# Changes to a minibinder against a Nitrosomonadaceae inclusion body protein

The target is an inclusion body protein from Nitrosomonadaceae.

Target sequence: MATSQINLPILGGVRDSTNPPGMAWVGARPYLLFDGTTDELITWSFRMPSDYASGLAVKWQYSMLSATTGVVRIGAQVMAASDGDNIDTDSYDTQNTPADVTVPATAGLMGEISLAFPTVDSLAAGDYISVQLRRENAVSPGTNATGDMEVWAIALTYTTT

Starting binder: SLSSEEIAEKFIAIAEKLEGSKLSKQDERTIRNLAKALKNASHGEQIEILQAVANWLGFSPEQMYEFIEAALKILESQ

Predicted complex (target, then binder):
Amino acid sequence: MATSQINLPILGGVRDSTNPPGMAWVGARPYLLFDGTTDELITWSFRMPSDYASGLAVKWQYSMLSATTGVVRIGAQVMAASDGDNIDTDSYDTQNTPADVTVPATAGLMGEISLAFPTVDSLAAGDYISVQLRRENAVSPGTNATGDMEVWAIALTYTTT
Amino acid sequence: SLSSEEIAEKFIAIAEKLEGSKLSKQDERTIRNLAKALKNASHGEQIEILQAVANWLGFSPEQMYEFIEAALKILESQ
Repeated sequence: MATSQINLPILGGVRDSTNPPGMAWVGARPYLLFDGTTDELITWSFRMPSDYASGLAVKWQYSMLSATTGVVRIGAQVMAASDGDNIDTDSYDTQNTPADVTVPATAGLMGEISLAFPTVDSLAAGDYISVQLRRENAVSPGTNATGDMEVWAIALTYTTT
Repeated sequence: SLSSEEIAEKFIAIAEKLEGSKLSKQDERTIRNLAKALKNASHGEQIEILQAVANWLGFSPEQMYEFIEAALKILESQ
């Protein structure tokens, strides 16, 4: 058994129509801006690799625009459709337990936050999968970090067959 | 020549005209960040970045062409 990775390209996500994150650039390096007050959402959809076995998780590589204290929280939901499923009536699973991390003590330092997906809508290898990701600003316990979370890279990880 | 903010205001006006409504605060912010990014970008990089933003905003192919053309004209006048 091994671990594999799926890169979720920053420019390849579909923004939420109501509460999208922002975008910005440093030279040729794009990043997403997740607000510190409104929960903002983005989705990737694709075919799950044929070697998927279990253990789906997401990792976000981020920095804070200005905050030096506090917590960032991320949430995720997954929808999967196997052959024969009705795509029109399928729905996202119950939201996975959010992940929290204390932000780096200096604004601009890179950090990482990981979220495991124990609830994956009966995901199987080869399924159509849609992963909806968000920053959640209702942090408890702890204090939500002020201002933008700058997200530079997002990847899924999983255990292979 | 125009400041980054004045360029952004022109880009916002173009995008709002194409949308037929005011942009959300985050979309407006994205366009302000776009204006900053384009000032030092090569022509090829400008096209790639403009296409990415047009896709992000959900423009049709016709709207994308119009947005990119108008934005490049503003940049050329600098």

Every structure and effect described here rests on computational prediction, not measurement.

## Step 1: R29N and V53L

Carrying R29N and V53L, the binder is predicted to bind far worse than the starting design. Originally, its Arg29 in helix 2 lies against target Leu33 and forms a salt bridge with target Asp148, while its Val53 in helix 3 meets target Trp25. The variant cannot be placed reliably, so neither change can be singled out. The start remains the running best.

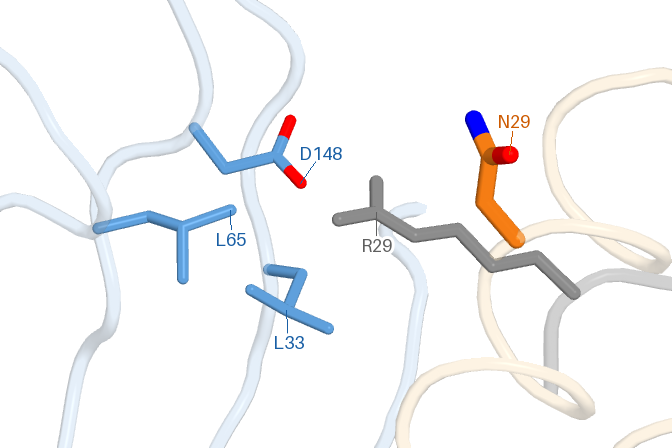
R29N near target Leu33, Leu65 and Asp148, with the old side chain gray, the new one orange and target residues blue. Dashes in these pictures mark polar contacts in a single prediction; the text goes by what most predictions agree on, which may be fewer bonds.

## Step 2: T30Y and N33K

The modelled interface after T30Y and N33K is much less stable. Binder Thr30 and Asn33, both in helix 2, each hydrogen-bond to the backbone of target Met23, and the variant has no dependable binding position. Longer side chains may not fit so close to the target's main chain. Both changes are dropped.

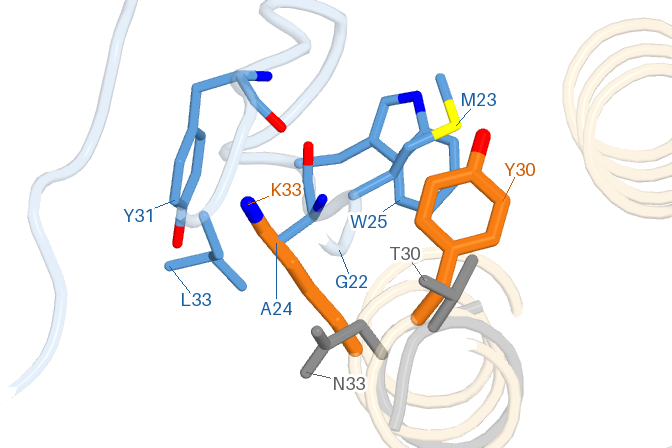
T30Y and N33K laid onto the earlier design's pose, with target Gly22, Met23, Ala24 and Trp25.

## Step 3: L34M

The L34M mutant is predicted to be affinity-enhancing and becomes the running best. In helix 2, binder Leu34 only grazes target Trp25, whereas Met34 rests against it. The longer, flexible side chain probably reaches the indole ring more easily. The gain comes despite lost hydrogen bonds from binder Gln26 to the target Leu33 backbone and from the binder Leu57 backbone to target Arg15.

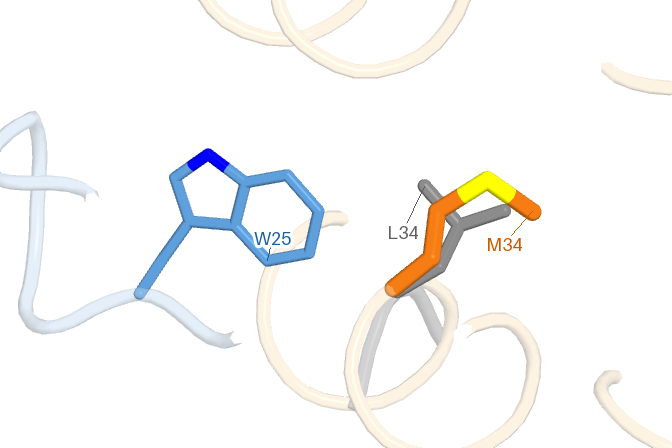
L34M beside target Trp25.

## Step 4: R29K and I49L

With R29K and I49L, predicted binding drops sharply, and neither is kept. Binder Lys29 retains the salt bridge to target Asp148 but loses arginine's contact with target Leu33. In helix 3, Leu49 meets target Trp25 as Ile49 does. These modest differences do not readily explain so large a loss.

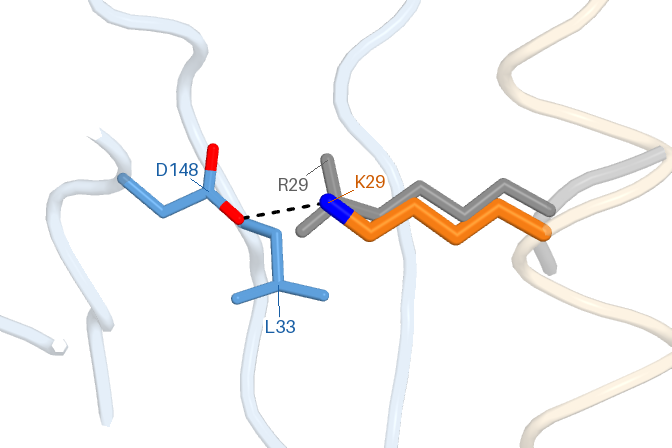
R29K with target Leu33 and Asp148.

## Step 5: Q26W and T30I

Q26W with T30I reads as a heavy loss for predicted binding and is discarded. In the running best, Gln26 of helix 2 lies along target Pro20, Pro21 and Gly22 and hydrogen-bonds to target Glu40. No trustworthy placement emerges for the variant. Isoleucine lacks the hydroxyl that Thr30 can offer the target Met23 backbone, and tryptophan may crowd the target's loop; either could be responsible.

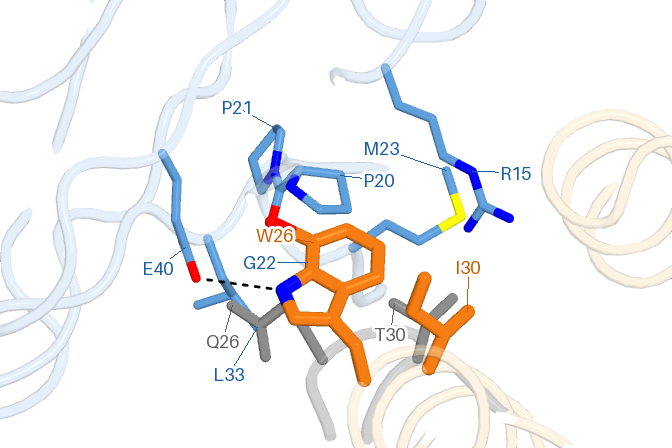
Q26W and T30I with target Pro20, Pro21, Gly22, Met23 and Glu40.

## Step 6: A52M and W56E

The computed consequence of A52M and W56E is greatly weakened binding, so the running best stands. In helix 3, binder Ala52 touches target Leu11, while Trp56 nestles among target Arg15, Pro21, Met23, Leu32 and Ile42. The variant's position is uncertain. Glutamate seems a poor match for that largely nonpolar pocket, though Met52 may also contribute.

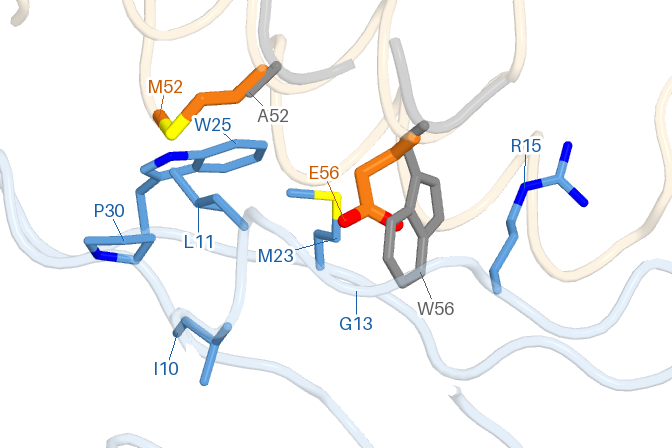
A52M and W56E laid onto the earlier design's pose, with target Leu11, Arg15, Met23 and Trp25.

## Step 7: Q26K and G58R

Carrying Q26K and G58R, the binder improves on the running best in predicted binding, and both are kept. Its Lys26 replaces a hydrogen bond to target Glu40 with a salt bridge and stays against target Pro21 and Gly22. In a binder loop, Gly58 has no lasting contact, whereas Arg58 hydrogen-bonds to the backbone of target Arg15, although this brings two positive charges close. Either new interaction could account for the gain.

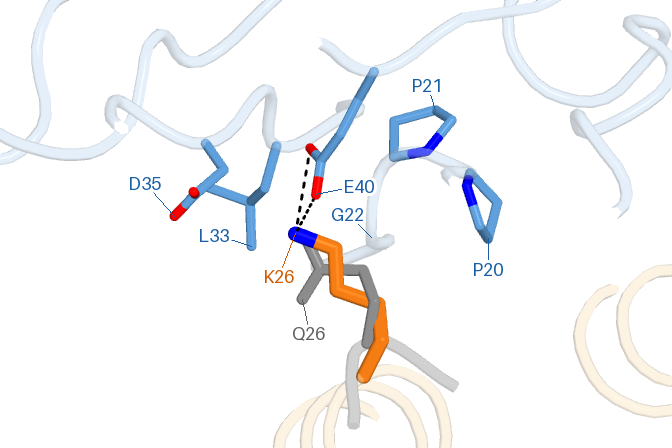
Q26K with target Pro20, Pro21, Gly22 and Glu40.

## Step 8: R29N and Y65K

The interface after R29N and Y65K is predicted to be more stable, making this the running best. Binder Asn29 gives up the salt bridge to target Asp148, and position 65 in helix 4 has no consistent target contact before or after. The contacts leave the gain unexplained, but the bridge appears dispensable. That casts suspicion on V53L in step 1, although the surrounding sequence now differs.

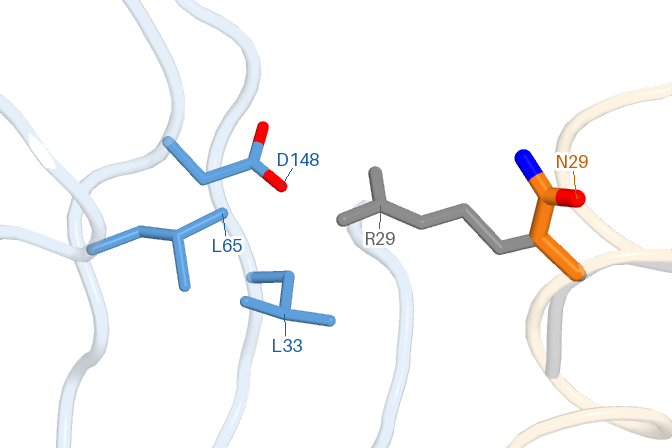
R29N with target Leu33, Leu65 and Asp148.

## Step 9: E45D

The E45D mutant is classed as roughly neutral for predicted affinity and is not adopted. Binder Glu45 in helix 3 leans on target Ala28, which the shorter Asp45 only brushes. This contact seems to contribute little.

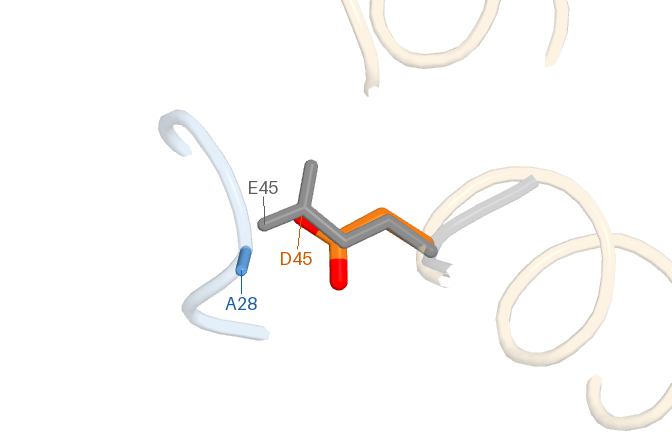
E45D beside target Ala28.

## Step 10: E66K

With E66K, modelled binding holds about steady, and the running best stays. Neither glutamate nor lysine at this helix 4 position engages the target consistently, which probably explains why the charge reversal is tolerated.

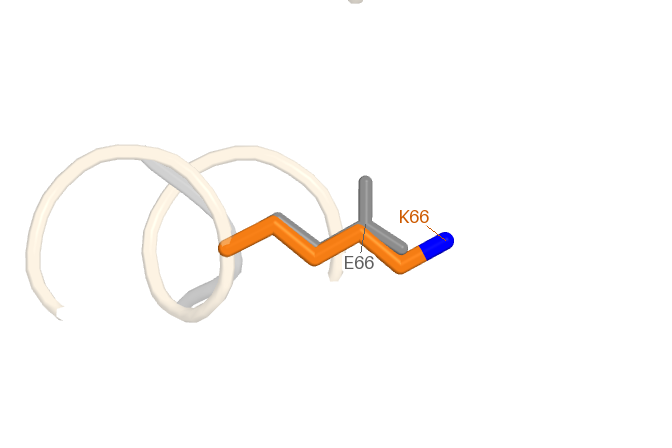
E66K, with no target residue close enough to be drawn.

## Step 11: W56D

W56D amounts to a large loss for predicted binding and is rejected. Binder Asp56 still touches target Arg15 and Met23 and adds a salt bridge to Arg15. However, it loses tryptophan's contacts with target Pro21, Leu32 and Ile42, along with the backbone hydrogen bond to Arg15. This isolated change suggests that a charge pair cannot replace a large ring filling the pocket.

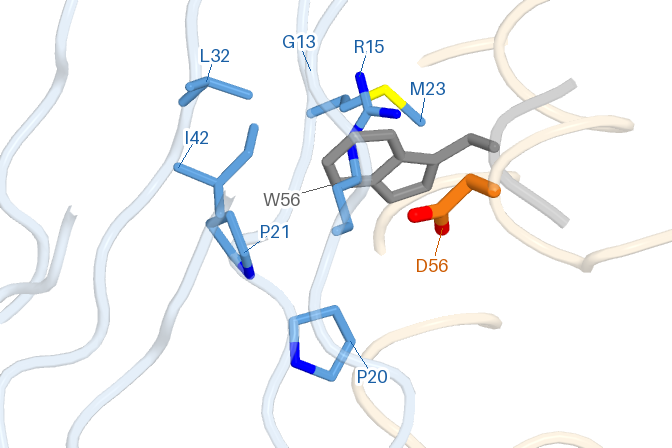
W56D with target Arg15, Pro21, Met23, Leu32 and Ile42.

## Step 12: A52S and N55E

The expected consequence of A52S and N55E is much weaker binding, and the pair is set aside. Binder Ser52, like Ala52 in the running best, only skims target Leu11 and Met23. Position 55, also in helix 3, makes no stable contact in either form. Binder Asn33 gains a contact with target Trp25, but nothing here explains the drop.

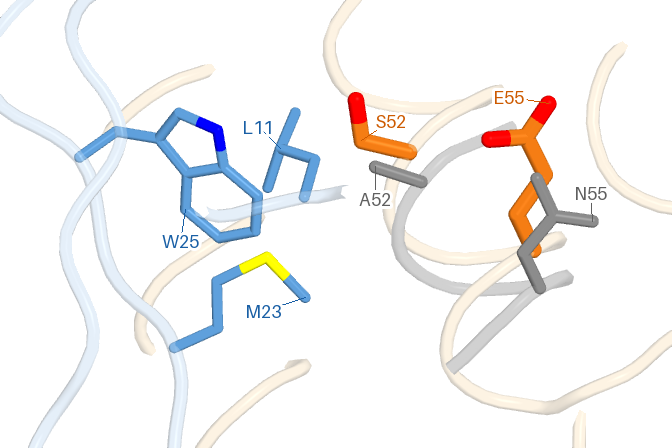
A52S and N55E with target Leu11, Met23 and Trp25.

## Step 13: N33F and A37N

Carrying N33F and A37N, the binder is severely impaired in predicted binding, so neither goes forward. The variant cannot be positioned with confidence. Phenylalanine's side chain cannot reproduce the hydrogen bond from binder Asn33 to the target Met23 backbone, and asparagine puts a polar group where Ala37 of helix 2 meets target Trp25. Either mismatch could matter.

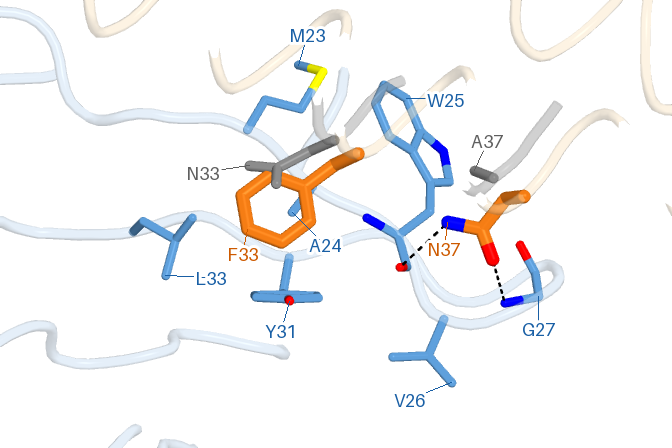
N33F and A37N with target Met23, Ala24, Trp25 and Val26.

## Step 14: S24I and N55E

The modelled interface after S24I and N55E is about as stable as before, leaving the running best in place. Unlike serine, Ile24 reaches from a binder loop to target Pro20, while Glu55 again finds no regular partner. Both changes may be minor, or their effects may cancel.

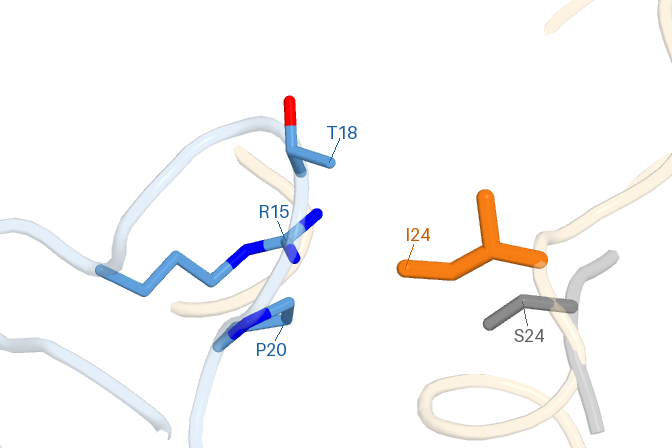
S24I with target Arg15, Thr18 and Pro20.

## Step 15: R58E

The R58E mutant comes out approximately neutral in predicted affinity and is not retained. In the running best, Arg58 sits near the like charge of target Arg15. Glu58 removes that repulsion but hardly reaches Arg15, and binder Thr30 loses its packing against target Met23. Charge here may matter little, or these effects may offset each other.

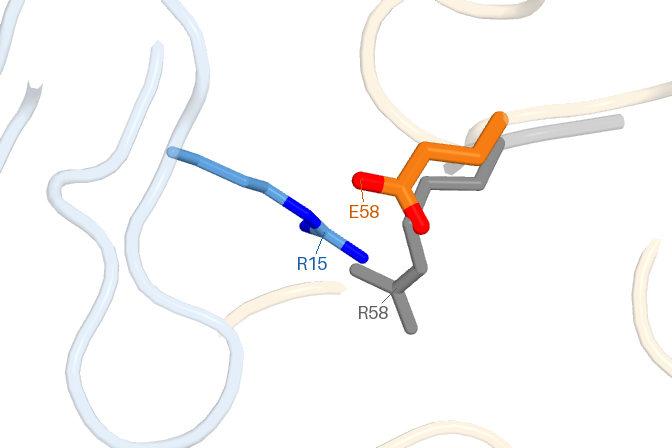
R58E beside target Arg15.

## Step 16: A52S and V53F

With A52S and V53F, predicted binding rises, and both join the running best. Where binder Ala52 only skims target Leu11 and Met23, Ser52 hydrogen-bonds to target Trp25, and Phe53 replaces valine against that same ring. Binder Thr30, Glu48 and Ile49 gain contacts with target Trp25, Ala28 and Gly27 respectively, while binder Ala37 loses its contact with Trp25. Ser52 makes no such bond in step 12, so phenylalanine may reseat the indole within its reach, though neither change is tested alone.

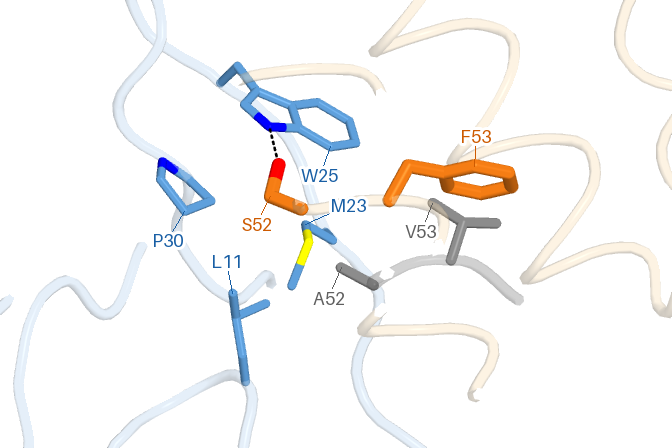
A52S and V53F with target Leu11, Met23, Trp25 and Pro30.

## What this target wants from a binder

The best design overall comes from step 16 and carries Q26K, R29N, L34M, A52S, V53F, G58R and Y65K. It is predicted to bind far better than the start, with a confidently modelled interface.

Final binder: SLSSEEIAEKFIAIAEKLEGSKLSKKDENTIRNMAKALKNASHGEQIEILQSFANWLRFSPEQMKEFIEAALKILESQ

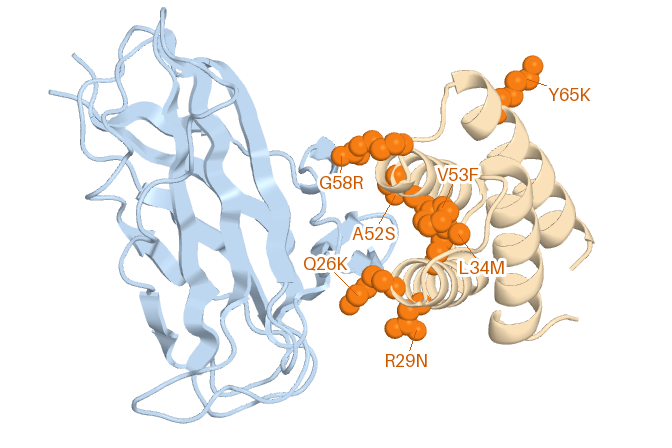
The whole final complex, with the target pale blue, the binder pale orange and side chains that differ from the start as orange spheres.

The predictions favor a large aromatic side chain at binder position 56, where tryptophan fills the pocket around target Met23, Leu32 and Ile42. They also favor surrounding target Trp25 with the binder's nonpolar Met34, Ile49 and Phe53, with Ser52 supplying a hydrogen bond in that setting. Short polar residues, Thr30 and Asn33, tie the binder to the target Met23 backbone, while binder Lys26 and Asp27 pair with the opposite charges of target Glu40 and Arg15. Binder Arg58 ends up hydrogen-bonded to the backbone of target Leu11 and Gly13, although positions 58, 45 and 66 all tolerate the single changes tried.

The clearest thing to avoid is an acidic residue at binder position 56. The predictions also disfavor bulkier replacements at positions 30 and 33, though that evidence comes only from paired changes.